Researcher: A tryptophan sits among the leucines, tyrosines and charged side chains of this site, on a polymerase beta nucleotidyltransferase domain-containing protein from Saganbacteria.

The target sequence is MEDIVNQLKAFFESETAISMAFLFGSAAAGREIEESDVDVAVWFHNDPSLDNVSALQGKLESLLHRNVDLIVLNSARPTIAWEAMRGKQLLIRDYRLYLRKLLDFSLEAEDFRNFLFEMWAMRRKLRGEFA

The starting minibinder is SEEEEDEDELLTKLVAARLAAGFTDDPDEAFDDLKKFIKTIKNEKKRKRNLKLYEEYKKEAEQ

A model of the two together, with the target as the first chain:
Amino acid sequence: MEDIVNQLKAFFESETAISMAFLFGSAAAGREIEESDVDVAVWFHNDPSLDNVSALQGKLESLLHRNVDLIVLNSARPTIAWEAMRGKQLLIRDYRLYLRKLLDFSLEAEDFRNFLFEMWAMRRKLRGEFA
Amino acid sequence: SEEEEDEDELLTKLVAARLAAGFTDDPDEAFDDLKKFIKTIKNEKKRKRNLKLYEEYKKEAEQ
């Protein structure tokens, strides 16, 4: 795990197209097994082309000699983006951007979780389940 | 306009409040990131105000 983190940090230092990058999932939590995909999330400074994304994924897989599941934060759904941004920080070039997105994604993900909680609470009330 | 002029202070308040409420697993790292952002604020008076807000929320979060 630390070797992967150090390799990724070194790799992203020179990737000027990337504003921020994170390692998340089982690899970030220290639960990795050799067959696990490596979950990496990035925010491209400019909205990427499909070729840009494909090229980055290929570079990462060549670097690590493992399958990489690459999440593009620029277009990711809030719940997966929120999970990724709570992972291991590989690169942050712009802390204003990072904090804005951290706040935005966490609020959007929290709104969904609160909706589910309210639905579960209503179900208990309708079933007559009180303390 | 004038309310938009304080976007940095609003960002500091919102991030700090969520961190103080314990919404992250690593509050020390998150507060460090917030401090790094505040250090990039060019206007000295605004930077000092944001640092004061940061310290107030961090103290509350630390017990």

Modeller: Structures and outcomes here are computed predictions about the interface, not measurements. That tryptophan is the target's W82. Every residue we discuss from 82 upward is the target's, and lower numbers are the binder's. Each variant is compared with the baseline, the best design so far.

Researcher: How's binding affected by D26N, D33A and K36N?

Modeller: Positively, in the prediction, so this becomes the baseline. Loop residue N26 gains hydrogen bonds to the backbone of R86 and G87, and E29 gains a salt bridge to K88. In helix 2, A33 gives up hydrogen bonds to Q89 and Y98 but still rests against Y95 and Y98, while N36 preserves the bond to Y95. Removing charge beside those rings may help, though no replacement is isolated.

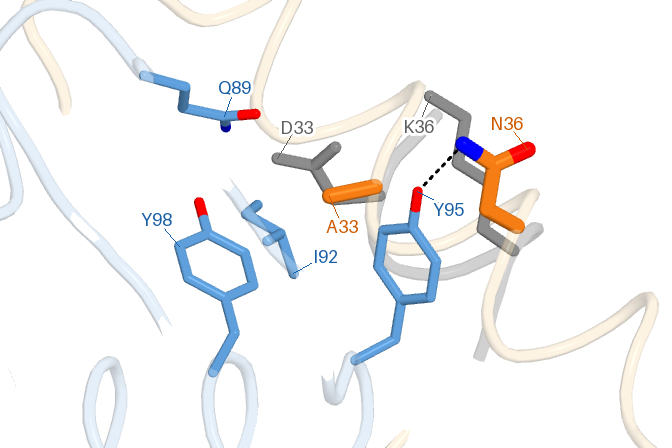
D33A and K36N near target Q89, I92, Y95 and Y98, with old side chains gray, new ones orange and target residues blue. Here and below, any dashes link polar atoms that lie close in one sampled model; the discussion ignores those that don't recur across predictions.

Researcher: Is F23L, E29Q and F37G an upgrade?

Modeller: No, a large predicted downgrade, with no reliable pose. F23 lay against W82 and S106, E29 paired with K88, and F37 covered R96 and L99. Losing both rings and a charge probably removes too much support.

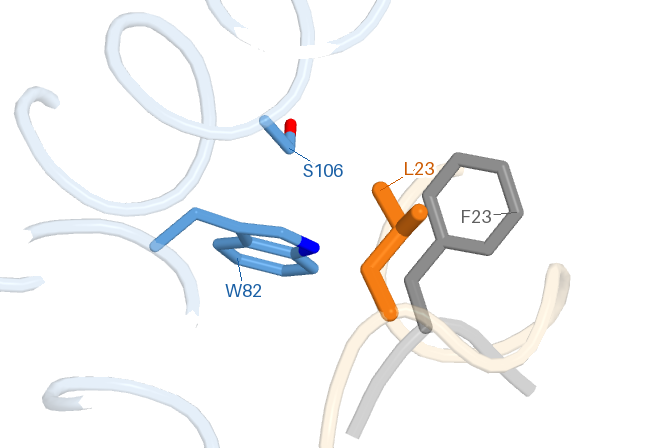
F23L beside target W82 and S106, overlaid on the earlier pose.

Researcher: Could you check whether L11R, L19F and E29I give the target a stronger partner?

Modeller: A far weaker one is predicted, without a dependable placement. Arginine puts a positive charge where helix 1's L11 met L99 and R100, and isoleucine cannot reproduce E29's salt bridge. L19 only grazed L102.

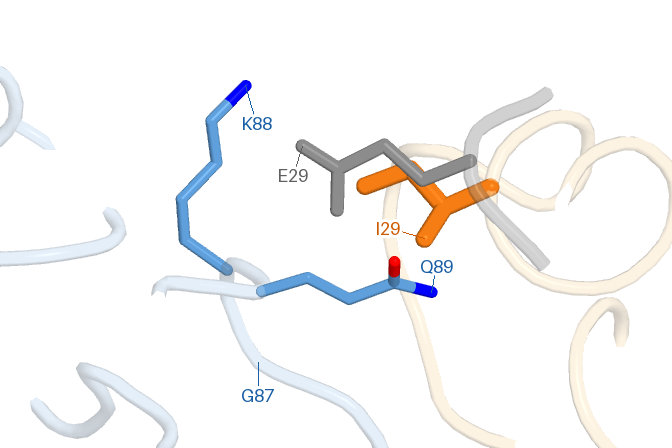
E29I near target G87, K88 and Q89, overlaid on the earlier pose.

Researcher: I need a binder at least as good as the baseline. Does E4I, D8W and D25A clear that bar?

Modeller: No, it is predicted to fall far short, and its position is uncertain. E4 and D8 formed salt bridges with R96, and D25 with R86. Hydrophobic replacements presumably leave those arginines without partners.

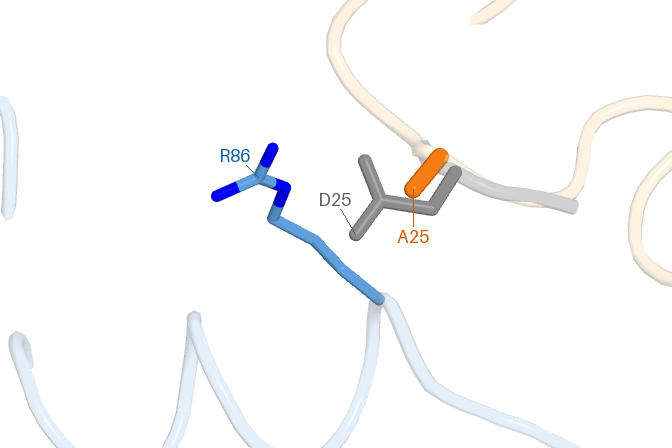
D25A beside target R86, overlaid on the earlier pose.

Researcher: Would L10I, K59E and E62D make a stronger or weaker candidate?

Modeller: Stronger, the prediction suggests, and all three carry forward. None touches the target consistently before or after, so the contacts don't explain the gain.

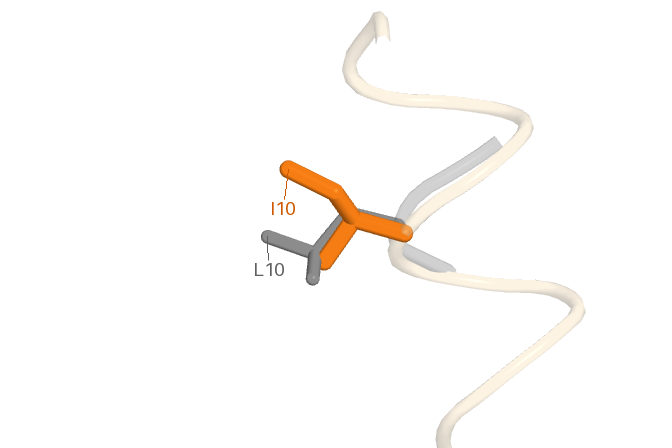
L10I, with no target residue close enough to draw.

Researcher: Would F23M and F37K disrupt binding?

Modeller: Yes, predicted binding is badly disrupted, and no clear pose emerges. F23 lay against W82, L102 and S106. Lysine replaces the ring covering L99 with a positive charge near R96, plausibly a poor match for both.

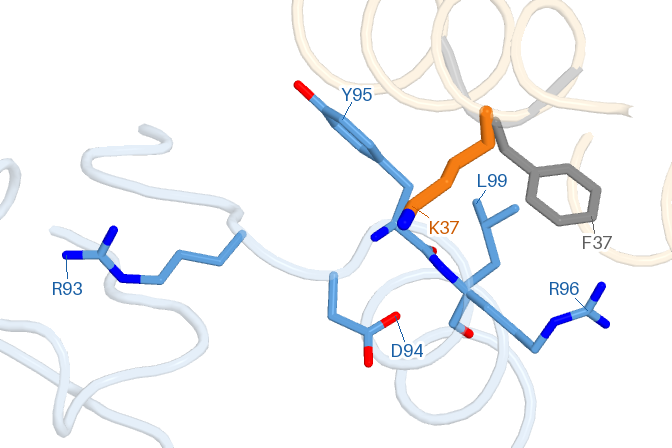
F37K near target Y95, R96 and L99, overlaid on the earlier pose.

Researcher: What do L11Y, D25W and E29T do to binding?

Modeller: They harm it greatly in the prediction, leaving no trustworthy pose. Tyrosine may fit poorly where L11 met L99 and L103, and the other replacements remove the acids paired with R86 and K88.

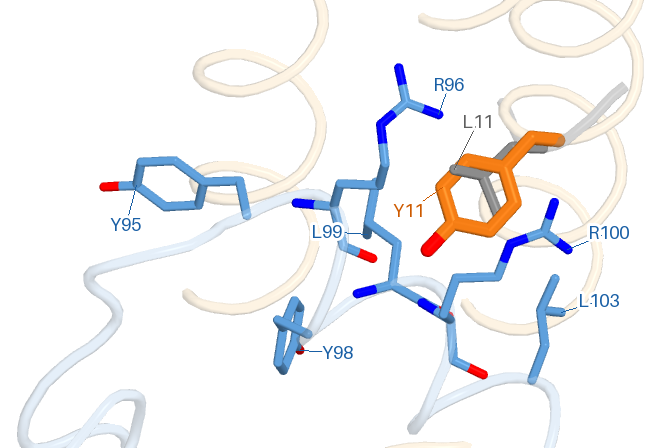
L11Y near target L99, R100 and L103, overlaid on the earlier pose.

Researcher: Is L11M, F23M and A30V an upgrade?

Modeller: No, more of a predicted sidegrade, so the baseline stays. M11 keeps contact with L99, M23 keeps W82 and L102, and V30 reaches L102, while the loop loses polar contacts with R86. Since F23M is tolerated here, F37K looks the likelier culprit in their earlier pairing.

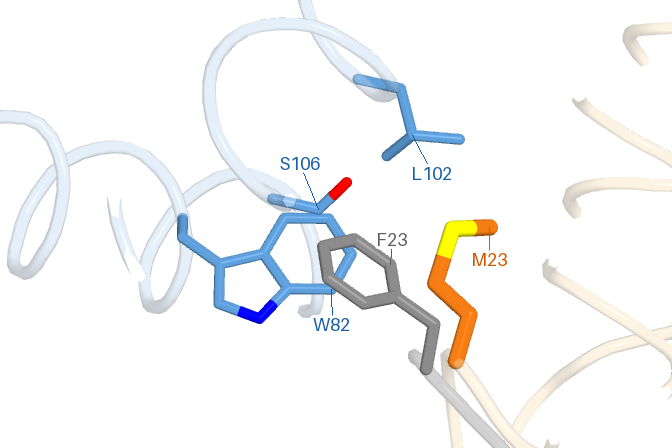
F23M beside target W82, L102 and S106.

Researcher: Do D25G and A30L give the target a stronger partner?

Modeller: No, a weaker one, as modelled. Glycine loses D25's salt bridge to R86. L30 reaches L102, but the binder shifts and L14 leaves L103, so the added bulk may cost contacts elsewhere.

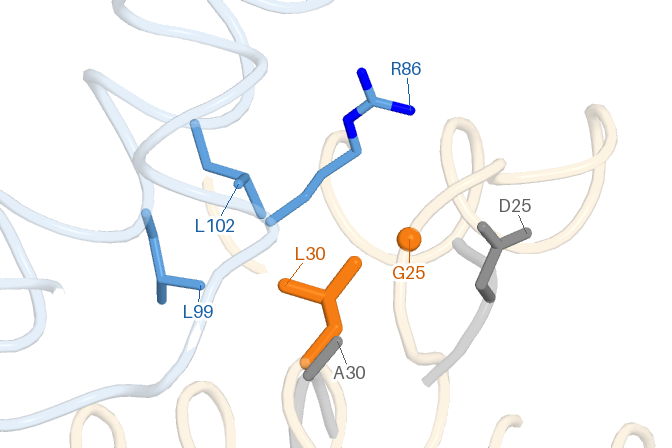
A30L and D25G near target R86, L99 and L102, with the old binder overlaid on the new pose.

Researcher: Does T12I, N36K and Y54W at least match the baseline?

Modeller: Yes, it is predicted to surpass it, and takes its place. K36 still lies against Y95, without asparagine's hydrogen bond, and positions 12 and 54 have no lasting target contact. E4 gains a salt bridge to R96 and R18 meets L107, though V15 leaves L103. The cause of the gain is unclear.

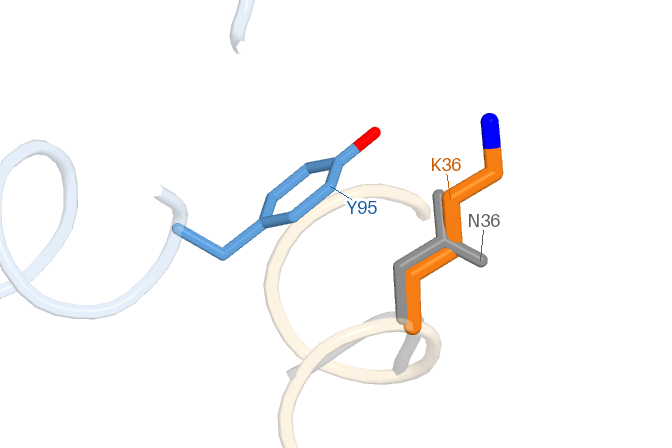
N36K beside target Y95.

Researcher: Would A30Q and A33L make a stronger or weaker candidate?

Modeller: Much weaker, by prediction. Q30 presses against Y98 and L102, and L33 adds I92 to its tyrosine contacts, but N26 loses its bonds to R86 and G87. Larger side chains on helix 2 may pry the loop away.

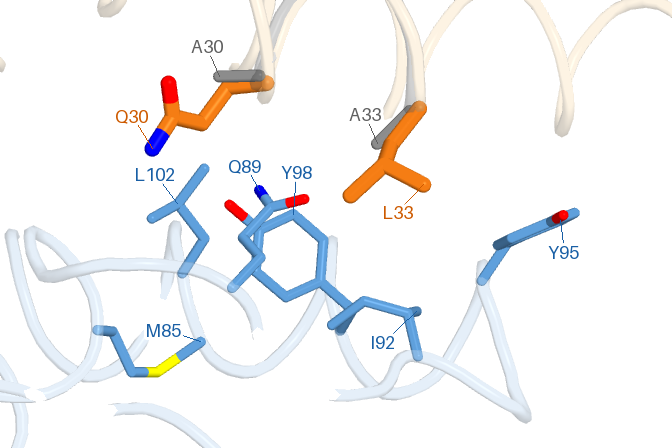
A33L and A30Q near target I92, Y95, Y98 and L102, with the old binder overlaid on the new pose.

Researcher: Would F23Y and K36I disrupt binding?

Modeller: No, they enhance predicted binding and both join the baseline. F23 only brushed W82, R86 and E110, whereas tyrosine's hydroxyl allows a hydrogen bond to E110. I36 offers Y95 a nonpolar neighbor, and T24 settles against R86 as D25 and N26 lose contacts there. Either replacement could be responsible.

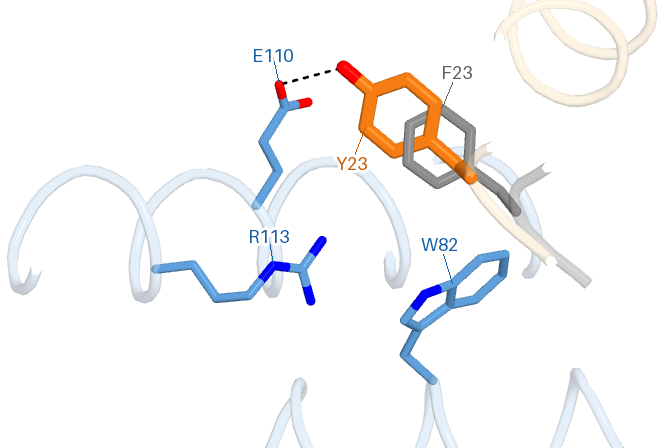
F23Y near target W82, E110 and R113.

Researcher: How's binding affected by R18K, L19I and A30L?

Modeller: Very negatively, in the prediction. K18 keeps the salt bridge to E110 but loses arginine's contacts with L103, S106 and L107, suggesting that charge alone is insufficient. I19 loses a faint L102 contact, and L30 may crowd Y98 and L102.

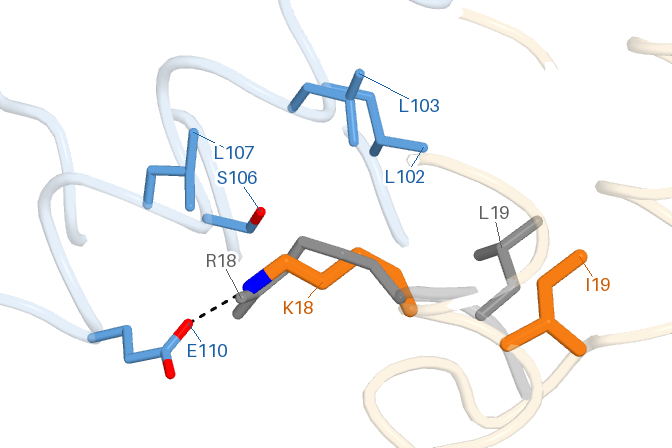
R18K and L19I near target L102, L103, S106, L107 and E110.

Researcher: Is E4D, L14V and F37Q an upgrade?

Modeller: No, a steep predicted downgrade. The shorter D4 loses R96, while V14 still touches L103. Q37 keeps R96 and L99 but loses Y95, and its polar amide probably covers this patch less well than a ring.

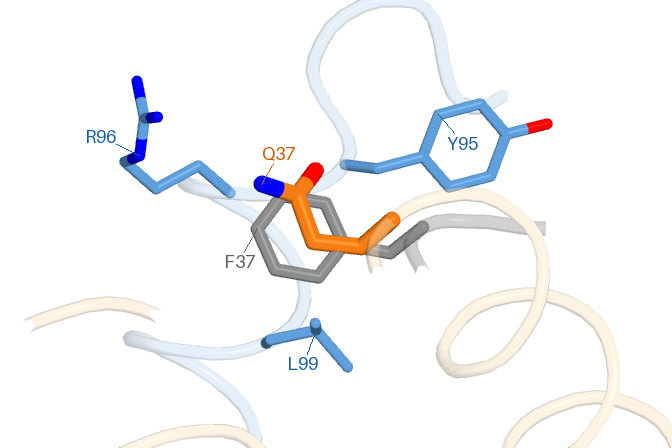
F37Q beside target Y95, R96 and L99.

Researcher: Do E4D, Y23F and A30Q give the target a stronger partner?

Modeller: No, an equivalent one is predicted, and the baseline stays. D4 again loses R96, F23 trades E110 for F112, and Q30 touches L102. Neither E4's salt bridge nor Y23's hydrogen bond seems essential. This also casts suspicion on L14V or F37Q, and on A33L, in the earlier variants sharing these replacements.

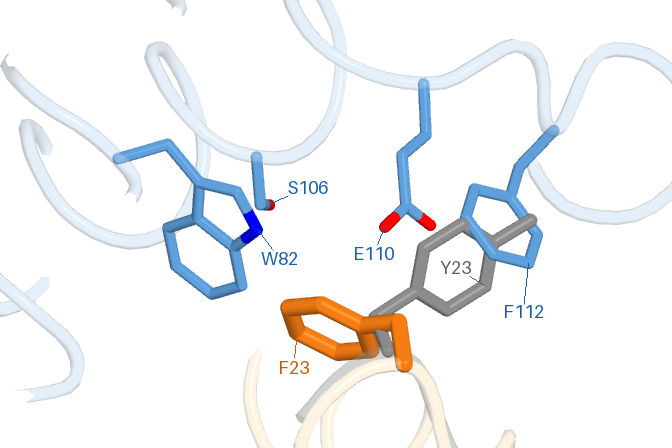
Y23F near target W82, S106, E110 and F112, with the old binder overlaid on the new pose.

Researcher: Is T24H, A30L and I36K at least as good as the baseline?

Modeller: No, it falls well short in the prediction. H24 adds L102 to its R86 contact, L30 meets Y98 and L102, and K36 stays on Y95. The binder shifts, however, and R18 loses L103, S106 and L107. Crowding around L102 is a possible cause.

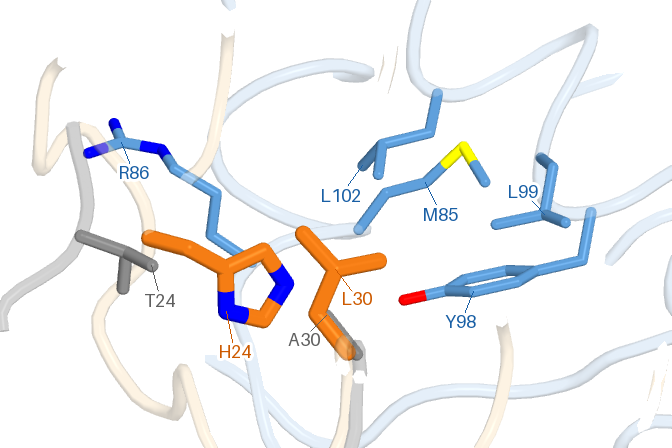
A30L and T24H near target R86, Y98 and L102, with the old binder overlaid on the new pose.

Researcher: Would L11F, A30Y and E44K make a stronger or weaker candidate?

Modeller: Far weaker, the prediction says. F11 keeps L99 and R100, and position 44 stays off the interface. Y30 meets Y98 and L102 and bonds to M85's backbone, but E4, T24 and E29 lose contacts. The new rings may be too bulky.

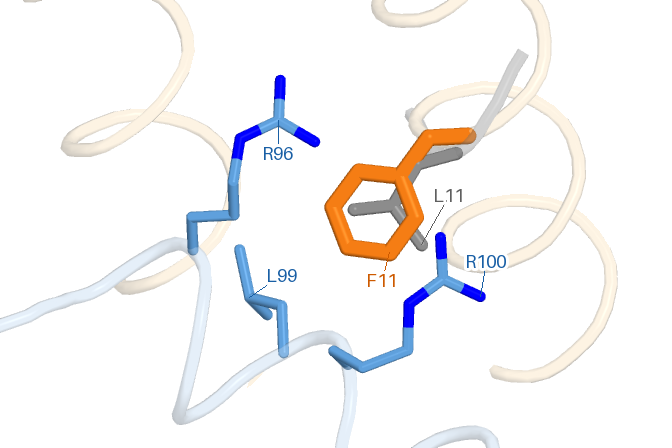
L11F beside target R96, L99 and R100, with the old binder overlaid on the new pose.

Researcher: Would Y23E, E29R and A30L disrupt binding?

Modeller: Yes, severely, as modelled. E23 brings a like charge toward E110, and R29 loses the hold on K88 and Q89. The binder adopts a different pose, with L30 against W82, L102 and S106. Charge repulsion may contribute.

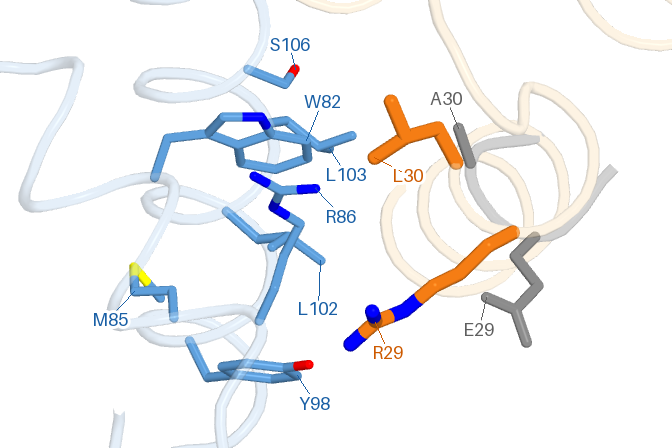
E29R and A30L near target W82, R86, Y98, L102 and S106, with the old binder overlaid on the new pose.

Researcher: How does binding respond to L11A, R18Y and Y23I?

Modeller: Very negatively, in the prediction, with no convincing pose. Alanine offers L99 and R100 less surface, and the other replacements remove the side chains that paired with E110.

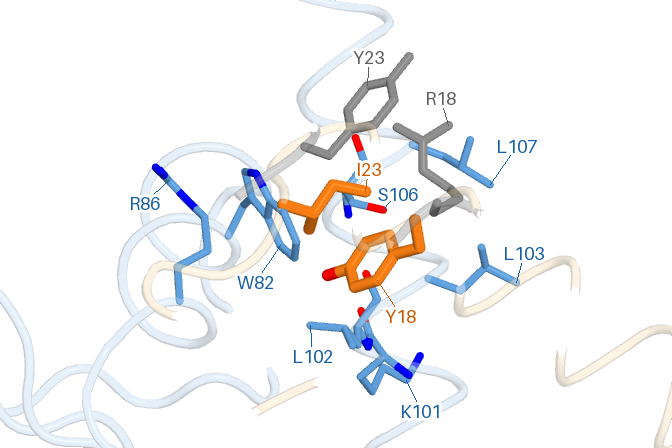
R18Y and Y23I near target W82, L103, S106 and L107, overlaid on the earlier pose.

Researcher: Which design comes out best overall?

Modeller: The one carrying L10I, T12I, F23Y, D26N, D33A, K36I, Y54W, K59E and E62D. It is predicted to be far better than the start, with a confidently modelled interface.

Its sequence is SEEEEDEDEILIKLVAARLAAGYTDNPDEAFDALKIFIKTIKNEKKRKRNLKLWEEYKEEADQ

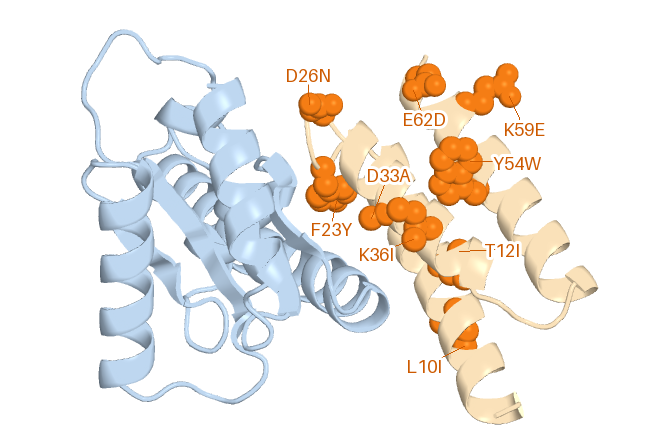
The final complex, with the target pale blue, the binder pale orange and side chains that differ from the start as orange spheres.

Researcher: So what does this target want from a binder?

Modeller: The predictions favor hydrophobic cover for L99 and L103, supplied by L11, L14, V15, L34 and F37, with a small A33 against Y95 and Y98 and I36 beside Y95. Around that core they favor complementary charges: E4 and D8 for R96, E29 for K88, and R18 for E110. E29 also bonds to Q89, while R18 reaches L103, S106 and L107. Position 23 suits tyrosine or phenylalanine, with methionine tolerated.

Because replacements come in groups, the warnings are inferences. The predictions disfavor replacing R18, E29 or F37, stripping the acids that face the target's arginines, and enlarging position 33. Position 30 tolerates valine or glutamine in some combinations, but every variant with leucine or tyrosine there fares worse.